# Tuning a helical minibinder against a YdhG-like protein

The surface this binder covers is a patch of beta strands and neighbouring loops, where exposed tyrosines and histidines mix with an isoleucine, lysines and other polar side chains. It belongs to a bacterial YdhG-like domain-containing protein. The binder has 64 residues in three helices, and lays the first of them across the patch.

Target sequence: MKEETIETYIQKFPENIQEILKRVREIILSCNTELEETIKYGIPTFILHGNLVHFAAYKKHLGFYPDPSGVEAFKDKLEGYTISKGGIQFLYTESIPYDLIAEITLFRVKENIEKAQKKSV

Starting binder: QIEDMDEDQIVEYLITEVINYFNQGGDEESEEKVLEIMREIMEITDDEEVKQLVLKALYEILNQ

In silico complex, binder last:
Amino acid sequence: MKEETIETYIQKFPENIQEILKRVREIILSCNTELEETIKYGIPTFILHGNLVHFAAYKKHLGFYPDPSGVEAFKDKLEGYTISKGGIQFLYTESIPYDLIAEITLFRVKENIEKAQKKSV
Amino acid sequence: QIEDMDEDQIVEYLITEVINYFNQGGDEESEEKVLEIMREIMEITDDEEVKQLVLKALYEILNQ
Repeated sequence: MKEETIETYIQKFPENIQEILKRVREIILSCNTELEETIKYGIPTFILHGNLVHFAAYKKHLGFYPDPSGVEAFKDKLEGYTISKGGIQFLYTESIPYDLIAEITLFRVKENIEKAQKKSV
Repeated sequence: QIEDMDEDQIVEYLITEVINYFNQGGDEESEEKVLEIMREIMEITDDEEVKQLVLKALYEILNQ
């Protein structure tokens, strides 16, 4: 089996999509200096005391997966997007809301840190 | 229905349900759901990349 990284995952797509994916990756990494990045389930995955967020590129949209809690917490700001229980679709033909991706990721960072601190008590 | 999905939709469906399985702690109910979805996909798809994705995800579920 080929060993896959987020870099090799991104390289599979057209250059305009690669630019979006690289920016999403950098935004997520900027949210916390201890994030680990890897590939799980065939897609870019970020870890902080467990799974944090994922993203995946599809033909016409970016899939962003911040867990059900991330989707629910930002439901008002997600009006107008296609959402599922644990995921959000962002069309490439519209502006990708990078600031919103950062906000949701920061929420998930806080959530995972608090959960981990609760277990250590 | 999975039969009406194109390749891109099938992959998104699979990934969404696999993520839900792990986010729910791998409980028995979500495991049964994701395995049934994988079985349905394997019966319908001719796409080798989709098949390899299903097998990779299955491996991760069985070896957690």

All structures here are computed, and so is every verdict on whether binding rises, falls or holds; nothing is measured. Each mutant is compared with the template, the best design up to that point. Substitutions are always in the binder, and target residues are identified as such.

## 1. What do E12H and I37V do together?

The pair is predicted to weaken binding greatly. In the template, E12 on helix 1 rests against target Y58 and H61 and hydrogen bonds to H61 and Q89, while I37 on helix 2 makes no lasting contact. The mutant cannot be placed reliably on the target. Losing the glutamate is the likelier cause, though the substitutions are not separated.

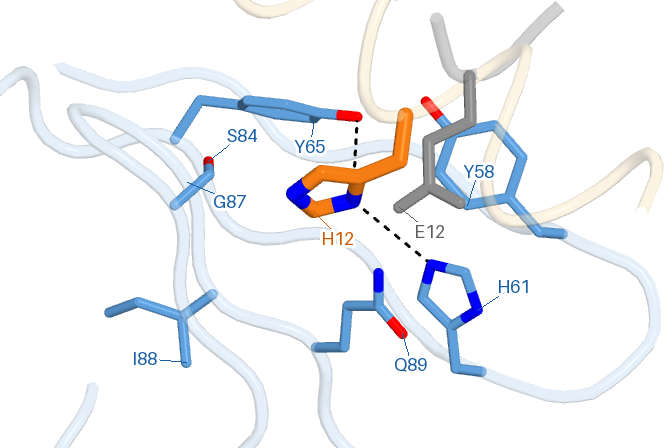
E12H near target Y58, H61 and Q89, with the old side chain gray, the new one orange and target residues blue. Only one of the repeated predictions is pictured each time, with dashes for its possible hydrogen bonds; only those that persist from model to model count as bonds in the text.

## 2. How do E12L and E60Q fare?

Predicted binding diminishes sharply, and no dependable bound structure emerges. A leucine side chain cannot form E12's hydrogen bonds. E60, on helix 3, touches target Y41 and bonds to its backbone in the template, so either substitution could contribute.

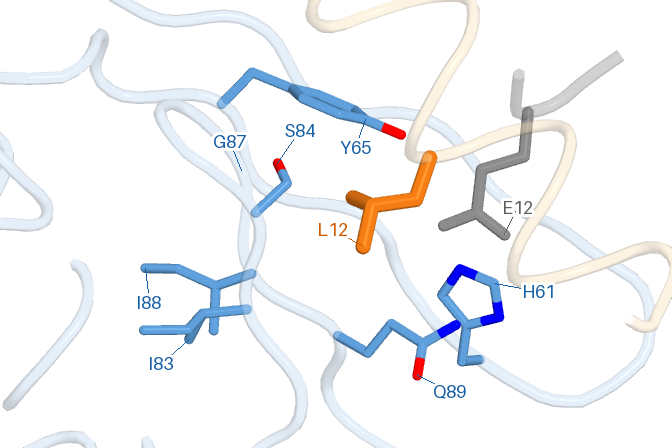
E12L near target H61, Y65 and Q89.

## 3. What comes of N20L with G26K?

This mutant is predicted to boost binding and becomes the template. N20 on helix 1 has no stable partner, whereas L20 settles against target P68 and K85, whose ring and long carbon chain suit a nonpolar neighbour. Binder N23 gains hydrogen bonds to target N51 and H54, and binder Q24 reaches P68, although I19 leaves target Y41. Loop position 26 stays clear of the target, so the leucine is the more plausible source of the gain.

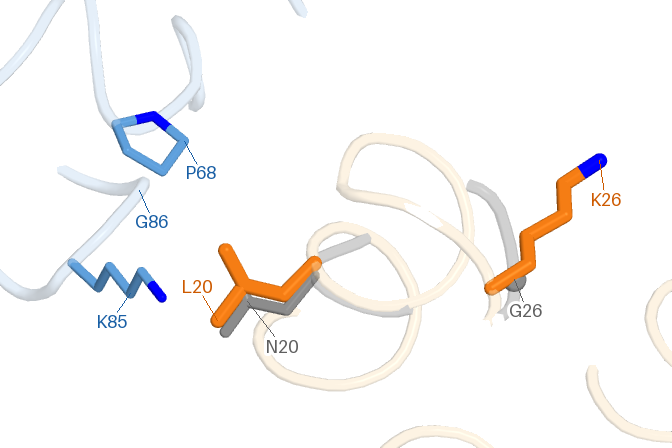
N20L and G26K, with target P68, K85 and G86.

## 4. What about E12I with I19S?

A large loss of binding is predicted, with no trustworthy placement of the binder. Isoleucine removes the polar group at position 12. Serine shrinks I19, the helix 1 side chain that covers target H54 and Y65. Both changes could be costly.

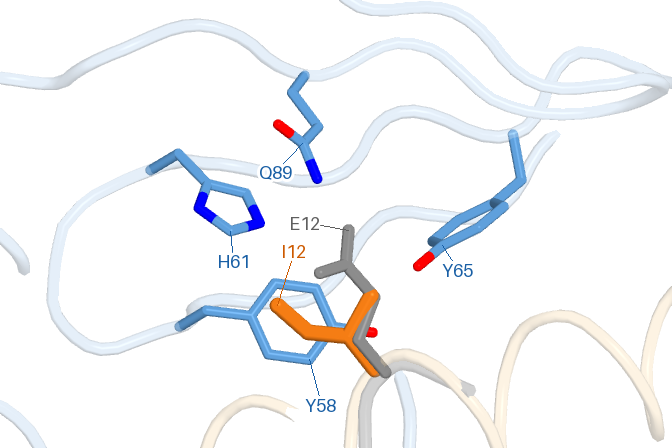
E12I laid onto the template's pose, near target Y58, H61, Y65 and Q89.

## 5. How does the binder respond to D8E and E12R?

These substitutions are predicted to weaken binding severely, leaving the binding position uncertain. In the template, D8 on helix 1 lies against target Y58 and K59 and bonds to the K59 backbone. The mutant lengthens that side chain and reverses the charge at 12, close to target lysines that may repel an arginine.

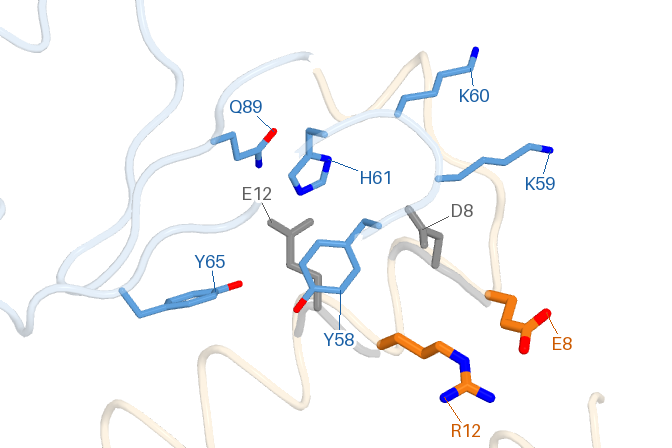
E12R and D8E near target Y58, K59, H61 and Q89.

## 6. What does I15W do?

On its own, I15W is predicted to diminish binding greatly. I15, midway along helix 1, nestles against target I43 and Y65. The tryptophan leaves both for target Y41, while binder I19 picks up I43 and E12 packs against target Q89. The large ring apparently cannot occupy the isoleucine's niche.

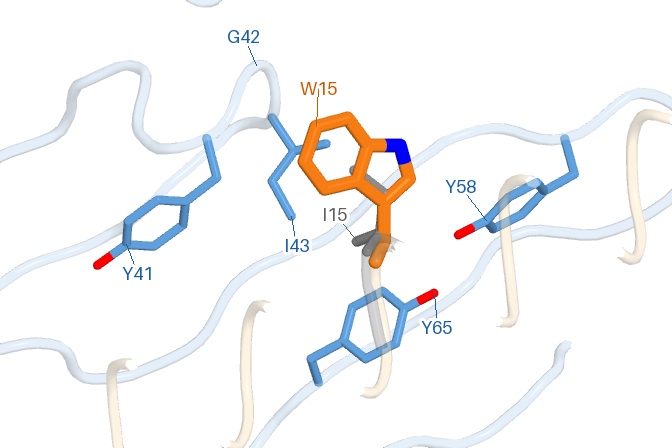
I15W among target Y41, I43, Y58 and Y65.

## 7. What follows from T16E and I19L?

Together they are predicted to strengthen binding, and both carry forward. On helix 1, T16 only grazes target Y65 and S84, but the longer E16 lies on Y65 and hydrogen bonds to S84. L19 keeps target H54 and Y65 and regains Y41. Binder V11 now meets target Y58, and E12 adds packing and a hydrogen bond with Y65. The helix seems to sit more snugly, though neither substitution can claim sole credit.

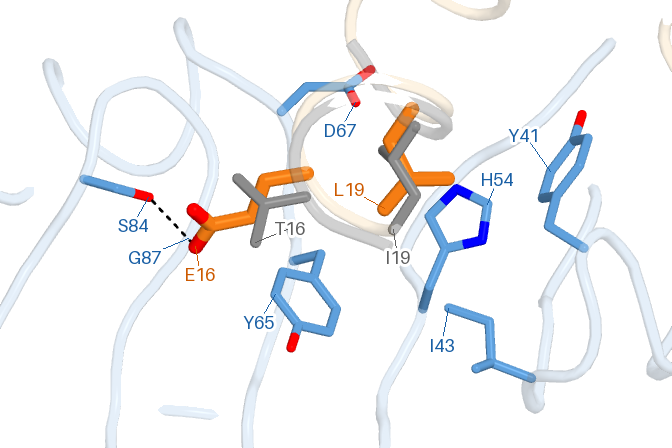
I19L and T16E near target Y41, H54, Y65 and S84.

## 8. What does E12H do alone?

It is predicted to weaken binding. H12 touches target Y58, H61, Y65 and Q89 and bonds to H61 and Y65, but drops the glutamate's bond to Q89. Binder D8, Q9 and E16 gain hydrogen bonds, while I15 loses target I43 and N23 loses its packing on target D67. The new bonds may not repay the missing charge and altered fit.

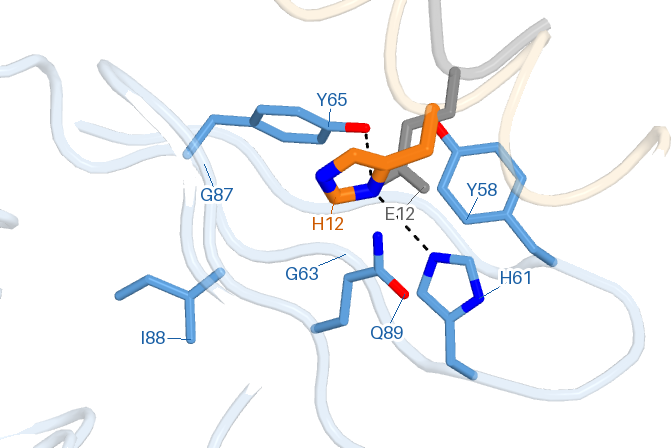
E12H near target Y58, H61, Y65 and Q89.

## 9. And E12H combined with E60A?

Predicted binding diminishes here too. H12 makes the same contacts as in mutant 8, and A60 still touches target Y41, as the template's glutamate does. Since E12H alone gives a comparable loss, the alanine probably matters little.

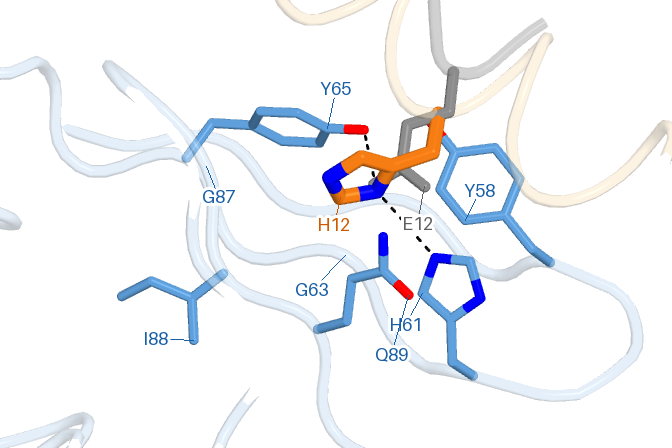
E12H in this double mutant, near target H61, Y65 and Q89.

## 10. What is the effect of D27G?

Binding is predicted to stay about the same, so the template stands. Neither residue engages the target from this loop, which seems to tolerate losing a charge and gaining flexibility.

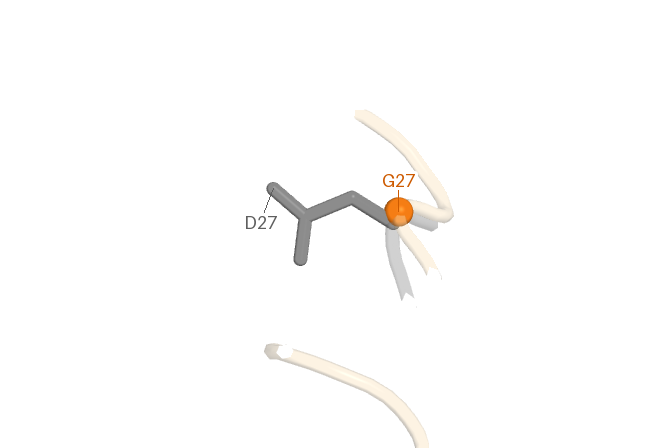
D27G, with no target residue close enough to draw.

## 11. How do D8Y and I15F perform?

The two aromatics are predicted to diminish binding steeply. Y8 still touches target K59 but gives up the backbone bond and Y58. F15 keeps target I43 while trading Y65 for Y58, and binder L19 also meets I43. As with tryptophan, a ring at 15 loses Y65, but the change at 8 may share the blame.

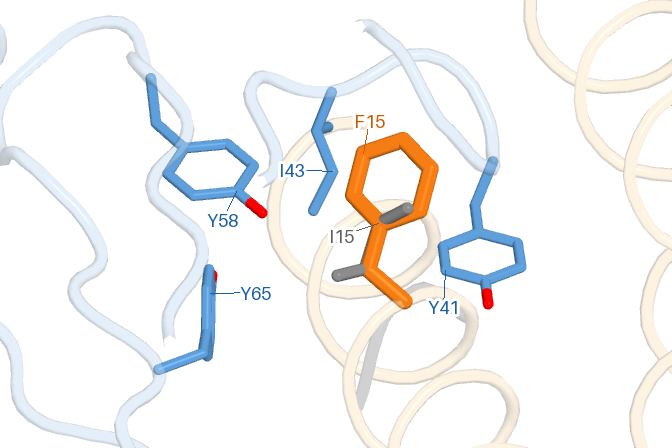
I15F among target Y41, I43, Y58 and Y65.

## 12. What happens with E16R?

The prediction is for essentially unchanged binding, and E16 stays. Arginine leans on target S84 without the hydrogen bond, and both it and binder E12 lose packing against target Y65. Neither the negative charge at 16 nor its bond appears essential.

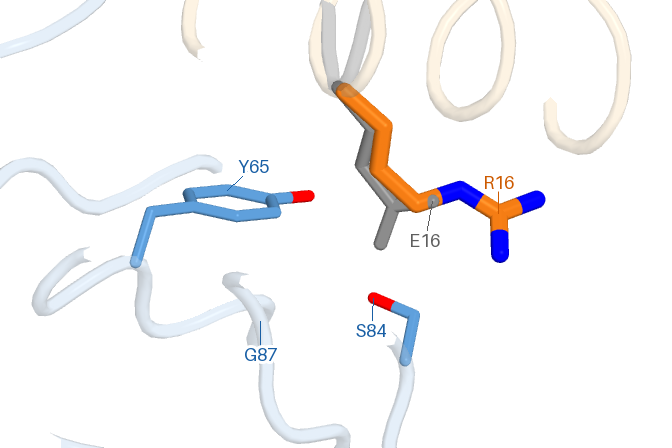
E16R near target Y65, S84 and G87.

## 13. What do Q52E and E60L change?

These helix 3 substitutions are predicted to preserve binding and are not adopted. Position 52 remains off the interface, and L60 touches target Y41 as E60 does. That contact seems not to require a carboxylate.

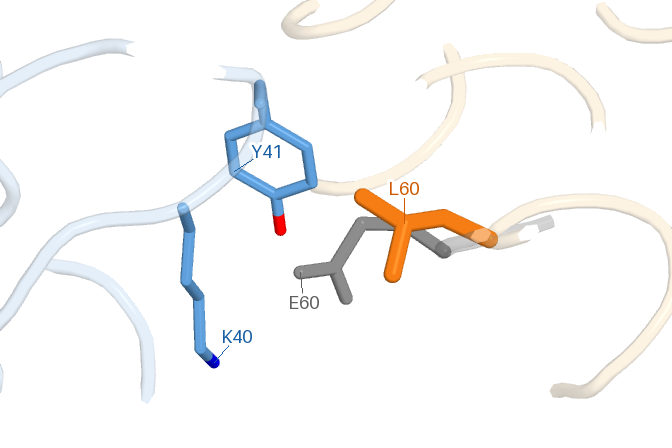
E60L beside target K40 and Y41.

## 14. Where do D8E and L19Q lead?

Binding is predicted to weaken dramatically. E8 keeps the aspartate's contacts, but Q19 holds only target Y65, releasing Y41 and H54. Binder V11 loses target Y58 and E12 loses Y65, though E16 gains a bond to the backbone of target G86. A polar amide is probably a poor match for the aromatic rings around 19, but D8E may also contribute.

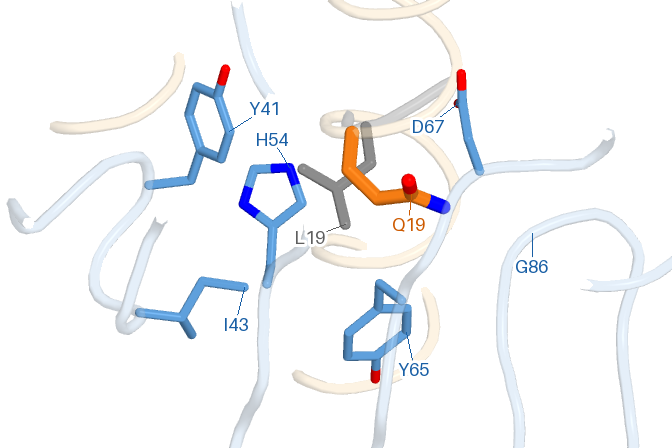
L19Q near target Y41, H54 and Y65.

## 15. How does E12N compare?

This substitution is predicted to diminish binding. Asparagine retains target Y58 and a hydrogen bond to Y65, but loses the bonds to H61 and Q89. Shorter and uncharged, it seems unable to bridge the site as glutamate does.

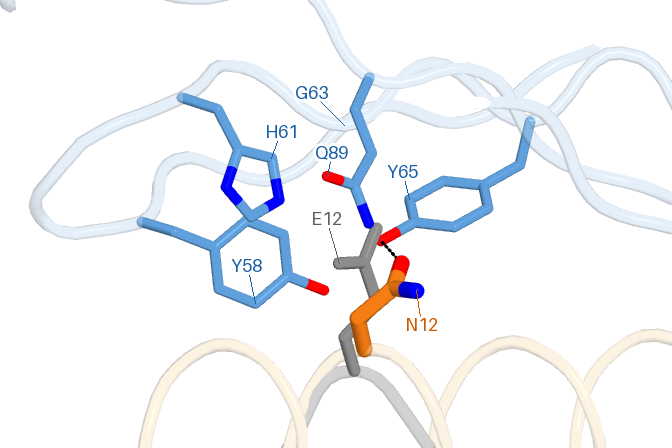
E12N near target Y58, H61, Y65 and Q89.

## 16. What does E31K bring?

E31K is predicted to boost binding and joins the template. Position 31 on helix 2 has no persistent target contact before or after, so the contacts do not explain the gain. A better charge balance within this acidic binder is one possibility.

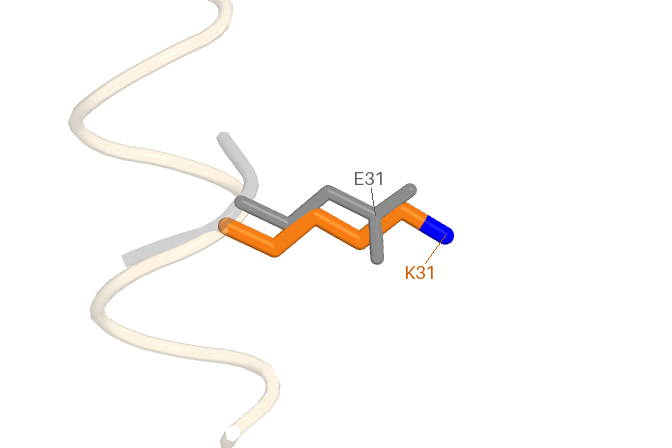
E31K, with no target residue close enough to draw.

## 17. What results from V11L with E12H?

A large drop in binding is predicted. L11 on helix 1 touches target Y58 as the valine does, and H12 again lacks the bond to target Q89, while binder D8 and Q9 pick up contacts. The loss exceeds that of E12H alone on the previous template, hinting that the bulkier leucine adds a cost.

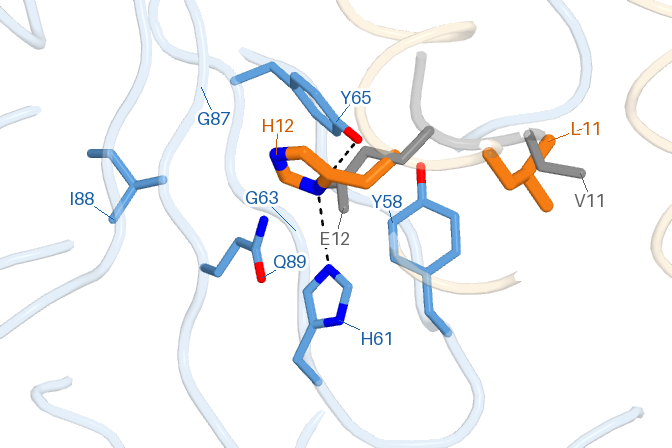
E12H and V11L near target Y58, H61, Y65 and Q89.

## 18. How do I15H and V50I turn out?

This pair is predicted to weaken binding. H15 keeps target I43 and bonds to Y58, but leaves Y65. Binder V11 loses Y58, and E12 no longer packs against Y65. Position 50 on helix 3 stays away from the target, making the ring at 15 the likelier cause.

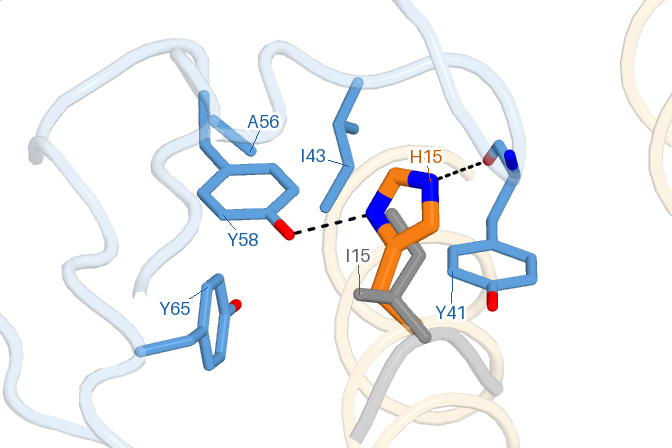
I15H among target I43, Y58 and Y65.

## 19. What does D8E do by itself?

Predicted binding diminishes. E8 keeps target Y58, K59 and the backbone bond, yet binder V11 loses Y58 and E12 loses Y65, just as in mutant 14. The extra methylene may nudge the helix out of position.

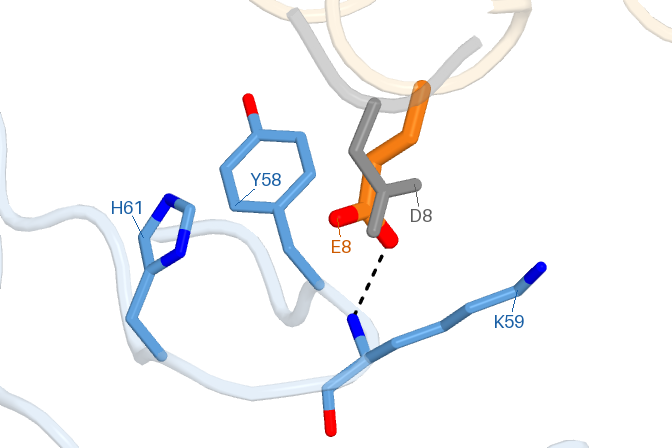
D8E near target Y58, K59 and H61.

## What this target wants

The best design is mutant 16, carrying T16E, I19L, N20L, G26K and E31K. Its modelled interface is confident, and it is predicted to bind far more strongly than the starting binder.

Final binder: QIEDMDEDQIVEYLIEEVLLYFNQGKDEESKEKVLEIMREIMEITDDEEVKQLVLKALYEILNQ

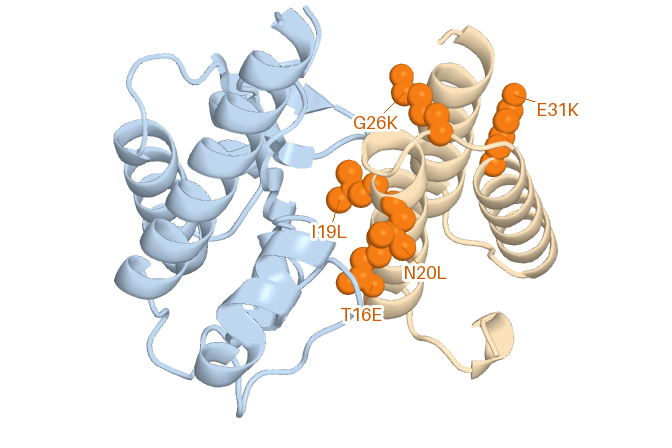
The final complex, with the target pale blue, the binder pale orange and side chains that differ from the start as orange spheres.

Helix 1 carries the interface. Near its start, the predictions favor two acids: a short aspartate at 8 for the backbone of target K59, and a glutamate at 12 bridging target H61, Y65 and Q89. Every mutant that replaces either one fares worse.

Further along, they favor aliphatic side chains: V11 against target Y58, I15 against I43 and Y65, L19 across Y41, H54 and Y65, and L20 against P68 and K85. Binder V18 and F22, never varied, also cover target Y41, and N23 bonds to target N51, H54 and D67.

Positions 16, 27, 52 and 60 appear tolerant, and lysine is favored at 31 despite lying off the interface. The predictions argue against rings at 15 and, from paired substitutions only, against polar residues at 19 and extra bulk at 11.